The starting design was an antibody Fv directed at a DUF3263 domain-containing protein.

Target sequence: MNTVEALEIERLWWPVSGAKDEAIRERFGLSPVRYYQKLNTTIETPEALATDAQTVNRLRRIRRRSL

Starting design: VH: EVHLQQSGPELVKPGASVKMSCKTSGYTFTSNFMHWMKQSHGKSLEWIGGIYEPFGFNTYNQKFKVRATLTVGRSSSTAYMDLRSLTSEDSAVYYCVRYVGDDDPDLIVWGAGTTVTVSS VL: DIVLTQSPGSLTVSLGQRATISCRASESILYYGDDTWHWYQQKPGQSPKLLIYRGSDRSFGIPARFNGSGSGTDFALTINPVEADDVATYFCQQNFKSHLTFGGGTKLEIK

Computed backbone of the complex, before any changes:
């Protein structure tokens, strides 16, 4: 999964979550479940932080709340 | 500072169409979705749709899908909504809305609205 | 469509007291750990203003006296203490799956 493309998907303010699911399937060929599993690993990398620190920091906060 | 400048008020007859505009300044126009909302006087808001042109995403509320078209003019940093086959129930204020980031400060910016009056 | 039921329709409180506005969703609206509900303030003659997004995050410049809470189907906006500037109508909003809907609104007034 391409880090730059994933972070672009995550920074968007989606009108509805179903549109995000459709985009994930079309862009990555992944189910949303598989996408988020990979995303949770991706956001912990130095590459992700260097690419879009604002988005990565938000995603890390959301993951912490879900635990 | 991000600013959304909406086109002026429209007075139209039933059956007509209107095309309203929303110009973005102070922010990269294609960096996020542009959303469109309707608010009838004294009522809650209705979502019409959203557009993110770089990926070709257009998402519509089913209620508006056959009558509304969202487009962008990227060179002018302007989003457009064309609303067709107007009735008196379409008399409302129409807002464009854009998200400008996801950190502190996070910001959603609303235009001041375009008032549409459909007189019978 | 996911229906948001907002209560009360109007609320009158004294300055310095707590105001609580409730919003109930007709089905659970949690999206992969991300809350898909938000709160807006609208003063007469103005466009709406985002207060709380993604359940409990305050938008830019929103003071800590505004607090969003809840999960699943039951959500609340608490304003404590209420100040004169808080006279407005408040809306909850959700964007789960294919539905983006708003609550009917709660008008806050001060005694």

Numbering runs sequentially along each chain, and residues marked VH or VL belong to the antibody. All structures and outcomes here were computed, so every statement about binding rests on a prediction and not on a measurement.

The Fv sat over the target loop from Leu12 to Val16. Target Trp13 was surrounded by VH His35, Tyr99 and Ile108 and VL His38, Tyr53 and Arg54, while target Pro15 lay against VH Phe33, His35 and Trp47 and VL Leu100. CDR-L3 hydrogen-bonded along the target backbone from Trp14 to Gly18. The aromatic residues of CDR-H2 and CDR-L1 reached the helices on either side.

## Mutant 1: VH 33 and 55

VH phenylalanine 33 was changed to valine and VH phenylalanine 55 to arginine. The first ring had packed against target Leu12, Trp14 and Pro15, the second against Glu8, Ile9 and Arg27.

These mutations yielded a much looser predicted binder, with no reliable pose. Valine probably left a gap over the loop, and arginine may have been repelled by target Arg27, but the two effects could not be separated.

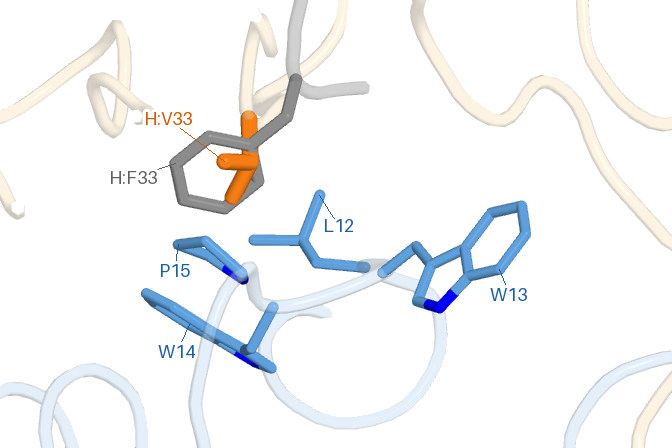
VH phenylalanine 33 (gray) to valine (orange), with target Leu12, Trp13, Trp14 and Pro15 (blue). The close-ups each come from a single predicted structure, whose polar contacts are dashed; the text follows the consensus of the predictions, so the two can differ.

## Mutant 2: VH 103 and 108, VL 97

The mutations were VH aspartate 103 to glutamine, VH isoleucine 108 to tyrosine and VL lysine 97 to glutamine. The aspartate had grazed target Gln54, the isoleucine had packed on Trp13, and the lysine had hydrogen-bonded through its backbone to Ser17 and Gly18.

Carrying all three, the Fv was predicted to bind worse than the parent sequence. VH Gln103 found a hydrogen bond to target Asp52, but VH Tyr108 made no lasting contact and VL Gln97 held only Ser17. The tyrosine may have been too bulky for the space beside Trp13.

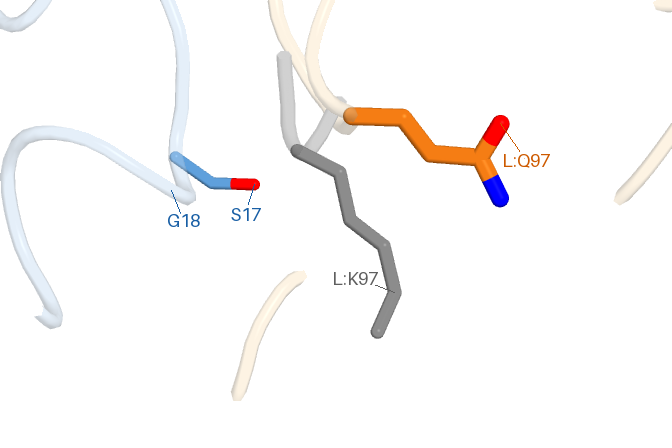
VL lysine 97 to glutamine, with target Ser17 and Gly18.

## Mutant 3: VH 52, VL 33 and 98

VH tyrosine 52 became valine, VL glycine 33 became threonine and VL serine 98 became aspartate. The tyrosine had hydrogen-bonded to target Glu8 and Arg11 and packed on Leu12. The glycine backbone had bonded to target Ser66, and the serine had brushed Val16.

This combination tended to worsen modelled binding. VH Val52 packed on target Trp14 and Pro15, while VL Thr33 and Asp98 made only glancing contacts. The lost hydrogen bonds may have contributed, since valine has no polar group to replace the tyrosine hydroxyl.

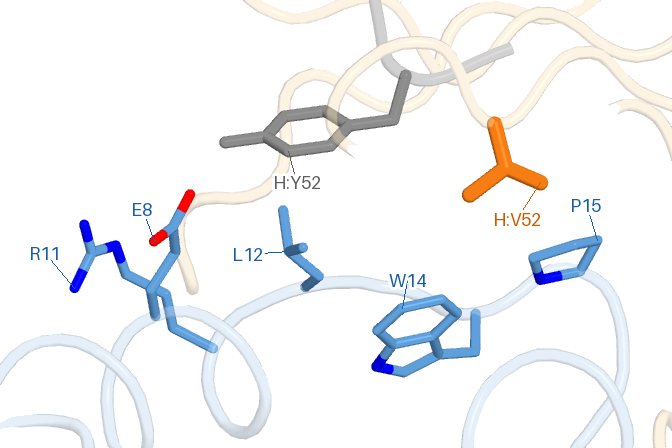
VH tyrosine 52 to valine, with target Glu8, Arg11, Leu12, Trp14 and Pro15.

## Mutant 4: VL 31 and 34

VL tyrosine 31 and VL aspartate 34 were each changed to leucine. The tyrosine had lain against target Ser17, Lys20, Asp21 and Tyr36, hydrogen-bonding to the last two. The aspartate had only skimmed Ile62.

Predicted affinity fell sharply, and the complex could not be placed with confidence. The tyrosine was the likelier loss, because leucine offers neither a flat ring nor a hydroxyl to this partly polar patch.

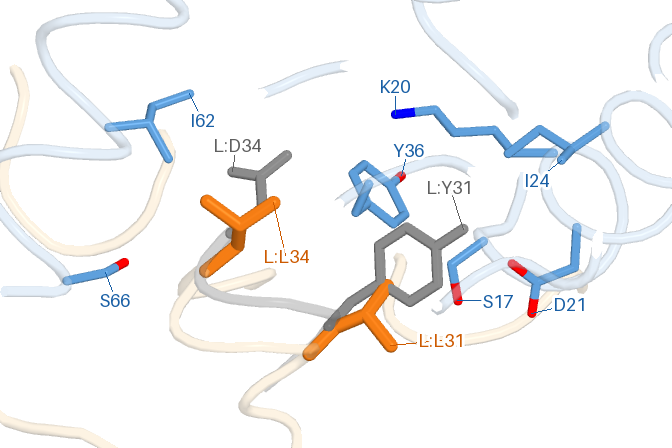
VL tyrosine 31 to leucine and aspartate 34 to leucine, laid onto the parent pose, with target residues including Lys20, Asp21, Tyr36 and Ile62.

## Mutant 5: VH 55 and 103

Here VH phenylalanine 55 went to isoleucine and VH aspartate 103 to leucine. The ring had rested on target Glu8, Ile9 and Arg27, and the aspartate at the edge of Gln54.

The computed verdict was an impaired binder. VH Leu103 packed on target Gln54, but VH Ile55 scarcely reached Arg27, and VL Leu100 lost Pro15. Hydrophobicity alone seemed insufficient at VH 55, where a ring's reach and flat face may matter.

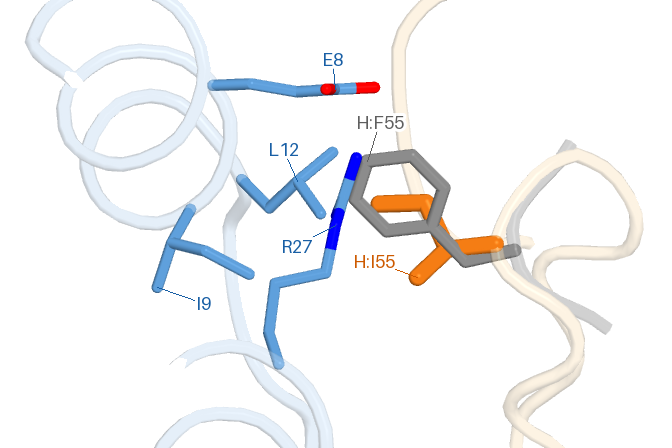
VH phenylalanine 55 to isoleucine, with target Glu8, Ile9, Leu12 and Arg27.

## Mutant 6: VH 55, VL 30 and 95

This mutant combined VH phenylalanine 55 to leucine, VL leucine 30 to aspartate and VL asparagine 95 to aspartate. The phenylalanine had covered target Glu8, Ile9 and Arg27, and the leucine had no stable contact. The asparagine had hydrogen-bonded to the backbone of target Trp14, Pro15 and Ser17.

The result was a far looser predicted binder without a dependable pose. Removing the VH 55 ring again accompanied a decline, though either new charge could also have contributed.

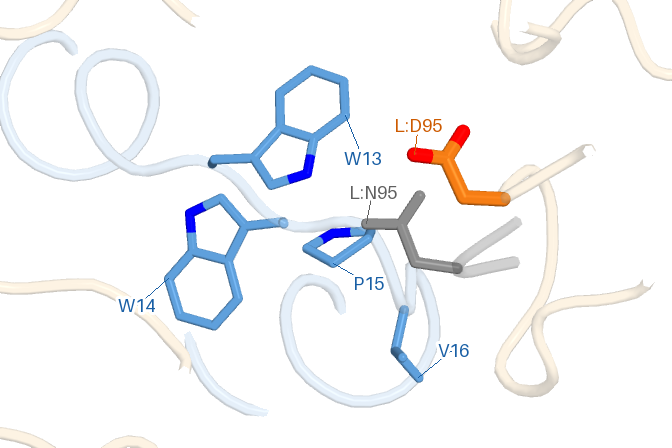
VL asparagine 95 to aspartate, with target Trp13, Trp14, Pro15 and Val16.

## Mutant 7: VL 53 and 100

VL tyrosine 53, a framework residue packed on target Trp13, was changed to glutamate. VL leucine 100, packed on target Pro15, was changed to valine.

With this pair, the Fv was expected to bind less well than the parent sequence. The valine still reached Pro15, but the glutamate made no steady contact. Replacing an aromatic wall beside Trp13 with a charge was the more plausible cost.

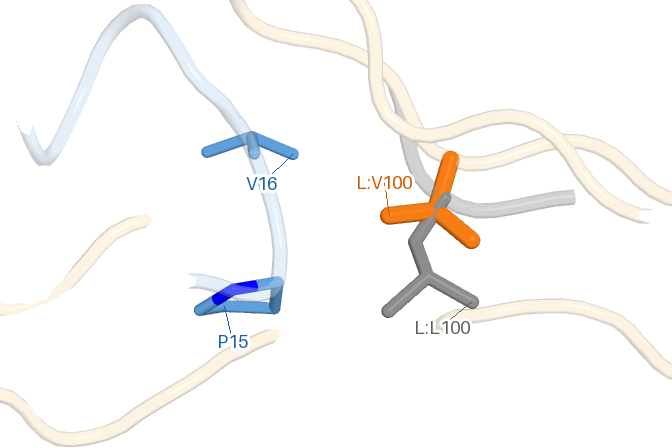
VL leucine 100 to valine, with target Pro15 and Val16.

## Mutant 8: VH 31 and 108

VH serine 31 became asparagine and VH isoleucine 108 became tyrosine. The serine backbone had hydrogen-bonded to target Arg11, and the isoleucine had lain against Trp13.

The pair worsened predicted binding and left the pose uncertain. Both mutants with tyrosine at VH 108 had now declined, consistent with crowding near Trp13, though neither tested it alone.

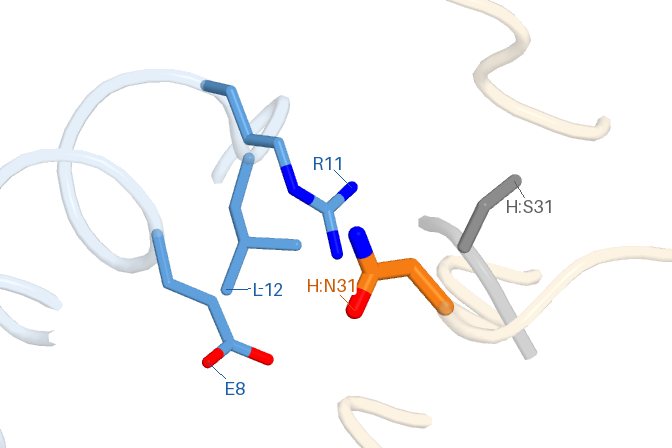
VH serine 31 to asparagine, laid onto the parent pose, with target Glu8, Arg11 and Leu12.

## Mutant 9: VH 32 and VL 32

The mutations were VH asparagine 32 to aspartate and VL tyrosine 32 to alanine. The asparagine had bonded to the backbone of target Arg11 and Trp13 and packed on Leu12. The tyrosine had covered target Pro32, Val33 and Tyr36.

Predicted affinity stayed about the same, and the parent sequence was retained. VH Asp32 kept Leu12 and the Trp13 bond, while VL Ala32 touched only Tyr36. Either this tyrosine contributed little, or new packing by VH Phe55 on target Leu12 and VH Asp102 on Gln54 compensated.

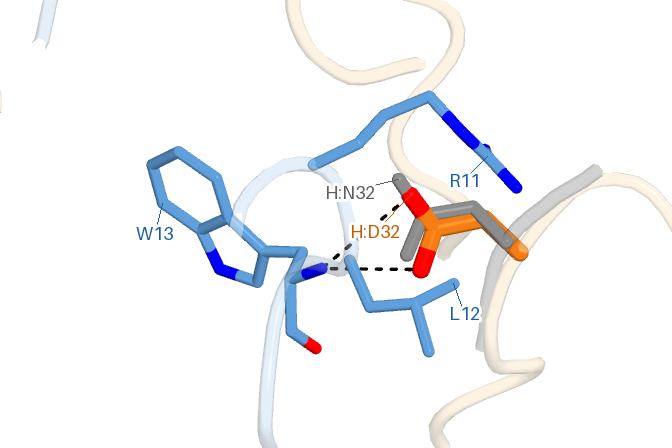
VH asparagine 32 to aspartate, with target Arg11, Leu12 and Trp13.

## Mutant 10: VH 50 and VL 100

VH glycine 50 went to alanine and VL leucine 100 to lysine. Both had bordered target Pro15, the glycine lightly and the leucine closely.

The computed verdict was a severely impaired binder, with no trustworthy pose. Lysine would bring a charge into a nonpolar pocket, and even alanine's methyl might crowd the proline.

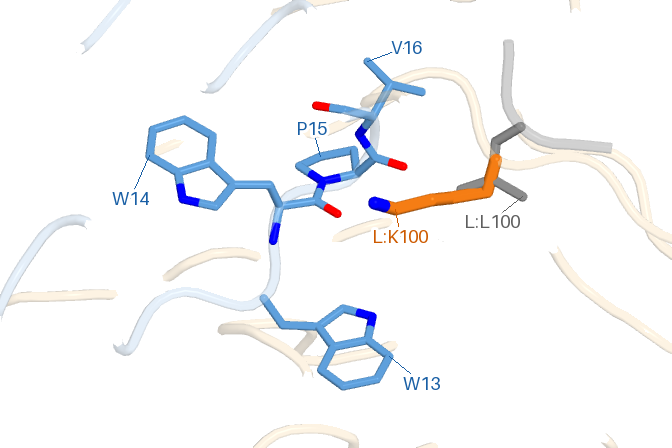
VL leucine 100 to lysine, laid onto the parent pose, with target Trp13, Trp14, Pro15 and Val16.

## Mutant 11: VH 31 and 57, VL 95

VH serine 31 became tyrosine, VH phenylalanine 57 became arginine and VL asparagine 95 became histidine. The serine backbone had bonded to target Arg11, the phenylalanine had packed on Trp14 and Ala23, and the asparagine had held the loop backbone.

Together they yielded a much weaker predicted binder that found no convincing pose. Added bulk against the loop or a charge on a nonpolar contact could each have been responsible.

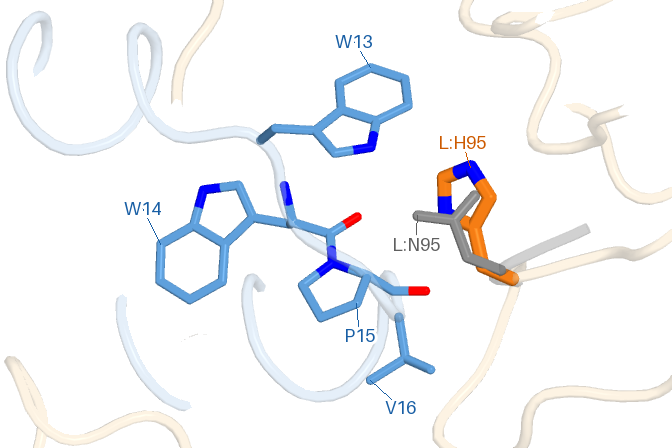
VL asparagine 95 to histidine, with target Trp13, Trp14, Pro15 and Val16.

## Mutant 12: VH 100 and VL 99

VH valine 100 was changed to glycine and VL histidine 99 to threonine. The valine had made no consistent target contact, and the histidine had just brushed target Val16.

Carrying both, the Fv was predicted to bind better, and it became the parent sequence. VH Gly100 formed a backbone-to-backbone hydrogen bond with target Trp13, while VL Thr99 remained peripheral. VH Phe33 gained Trp13 and VH Tyr52 gained Trp14 and Ala19, as VH Ser31 and Asn32 lost their bonds to Arg11. Glycine's flexibility may have let CDR-H3 settle against the target loop.

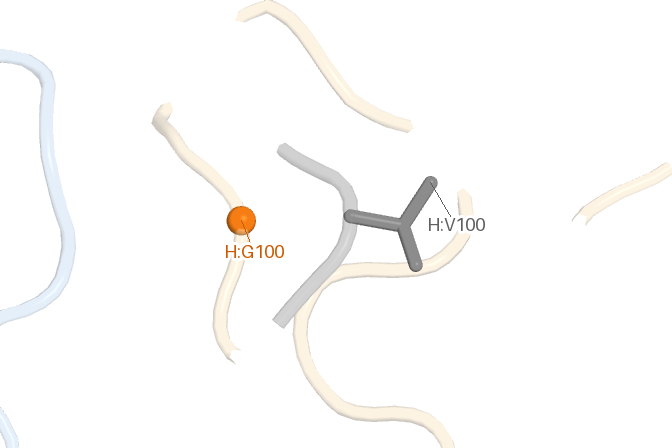
VH valine 100 to glycine, with the old binder laid onto the new pose and no target residue near enough to draw.

## Mutant 13: VL 98

The sole mutation was VL serine 98 to asparagine, at a position lightly touching target Val16 and Gly18.

It improved modelled binding and was carried forward. The asparagine made the same glancing contacts, so although the gain belonged to this mutation, the contacts did not explain it.

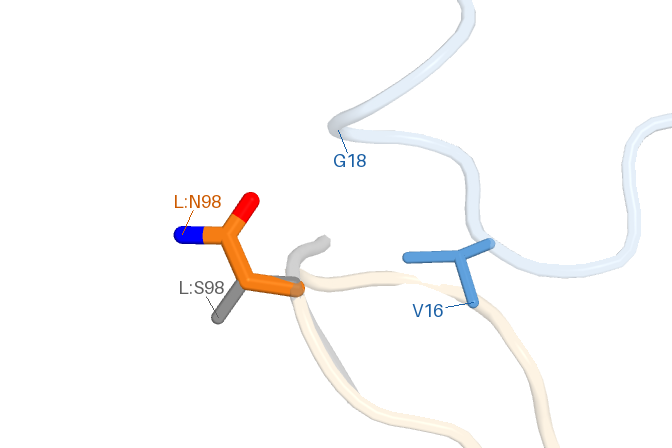
VL serine 98 to asparagine, with target Val16 and Gly18.

## Mutant 14: VH 102 and VL 95

VH aspartate 102 went to leucine and VL asparagine 95 to aspartate. In the current parent, VH Asp102 had formed a salt bridge with target Arg58 and hydrogen bonds with Arg11, Gln54 and Thr55. VL Asn95 had packed on target Pro15 and bonded to the backbone of Trp14, Pro15 and Ser17.

Predicted affinity rose, and this became the parent sequence. VH Leu102 kept the backbone bond to Arg11 and packed on target Leu12, Trp13 and Arg58. Neighboring VH Asp103 switched its salt bridge from Arg11 to Arg58, so the Fv apparently gained nonpolar contact while still pairing that charge.

VL Asp95 hydrogen-bonded to Trp13 and, through its backbone, to Val16 and Ser17. The same mutation had appeared in mutant 6, so its effect depended on context, or its companions there had caused the decline.

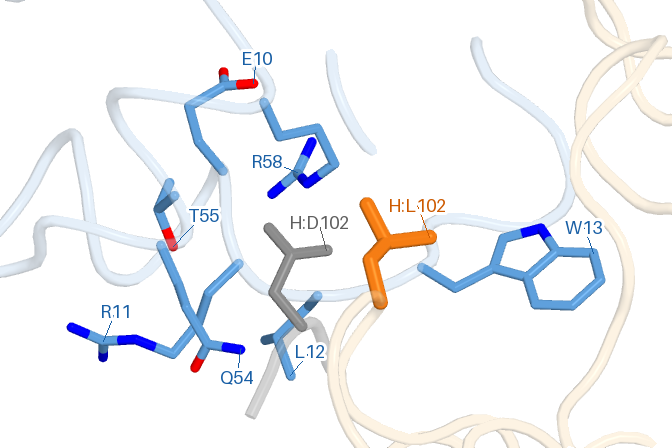
VH aspartate 102 to leucine, with target residues including Arg11, Leu12, Trp13 and Arg58.

## Mutant 15: VH 31 and 57, VL 34

The mutations were VH serine 31 to alanine, VH phenylalanine 57 to isoleucine and VL aspartate 34 to glutamate. The serine had grazed target Leu12 and the aspartate Ile62, while the phenylalanine had packed on Ala19, Glu22 and Ala23.

The computed verdict was an improved binder, and all three were kept. VH Ala31 packed on Leu12, VH Ile57 retained Glu22 and Ala23, and VL Glu34 reached Ile62, though it came near the like charge of target Glu10. Closer nonpolar packing at the rim may explain the gain.

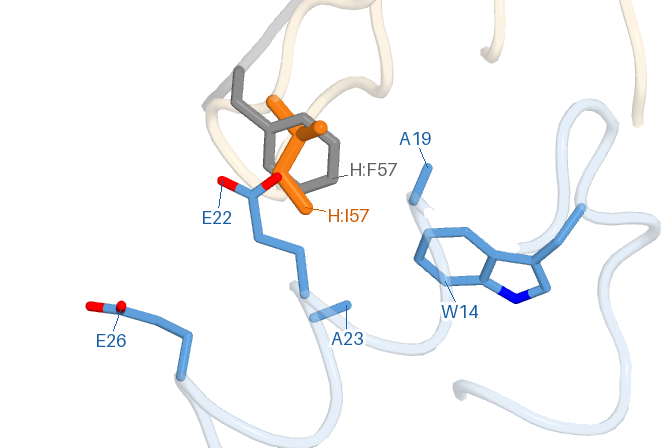
VH phenylalanine 57 to isoleucine, with target Trp14, Ala19, Glu22, Ala23 and Glu26.

## What the predictions favored

Mutant 15 was the best design overall, with a confidently modelled interface and far better predicted binding than the start. It carried VH Ala31, Ile57, Gly100 and Leu102 and VL Glu34, Asp95, Asn98 and Thr99.

Final design: VH: EVHLQQSGPELVKPGASVKMSCKTSGYTFTANFMHWMKQSHGKSLEWIGGIYEPFGINTYNQKFKVRATLTVGRSSSTAYMDLRSLTSEDSAVYYCVRYGGLDDPDLIVWGAGTTVTVSS VL: DIVLTQSPGSLTVSLGQRATISCRASESILYYGEDTWHWYQQKPGQSPKLLIYRGSDRSFGIPARFNGSGSGTDFALTINPVEADDVATYFCQQDFKNTLTFGGGTKLEIK

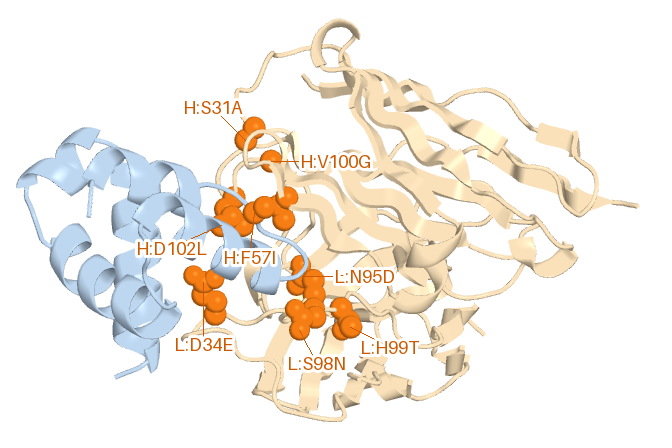
The final complex, with the target pale blue, the binder pale orange and the side chains that differ from the start as orange spheres.

The predictions favored enclosing the target's Leu12 to Val16 loop in nonpolar and aromatic side chains. VH Tyr99, Leu102, Leu107 and Ile108 and VL His38, Leu50 and Tyr53 surrounded Trp13, while VH Phe33 and Tyr52 and VL Leu100 covered the rest. Backbone hydrogen bonds from VH Gly100 and Leu102 and VL Asp95 and Lys97 pinned the loop and its flanks.

Toward the helices, they favored aromatic rings at VH 55 and VL 31, a small residue at VH 31, a hydrophobic one at VH 57, and an acid at VH 103 facing target Arg58. Because most mutations came in groups, these individual preferences remain inferences.

The changes to avoid, on the same evidence, were removing the rings at VH 33, 52 or 55 or VL 31, adding bulk at VH 50 or 108, and putting charges into the nonpolar contacts at VH 57, VL 53 or VL 100.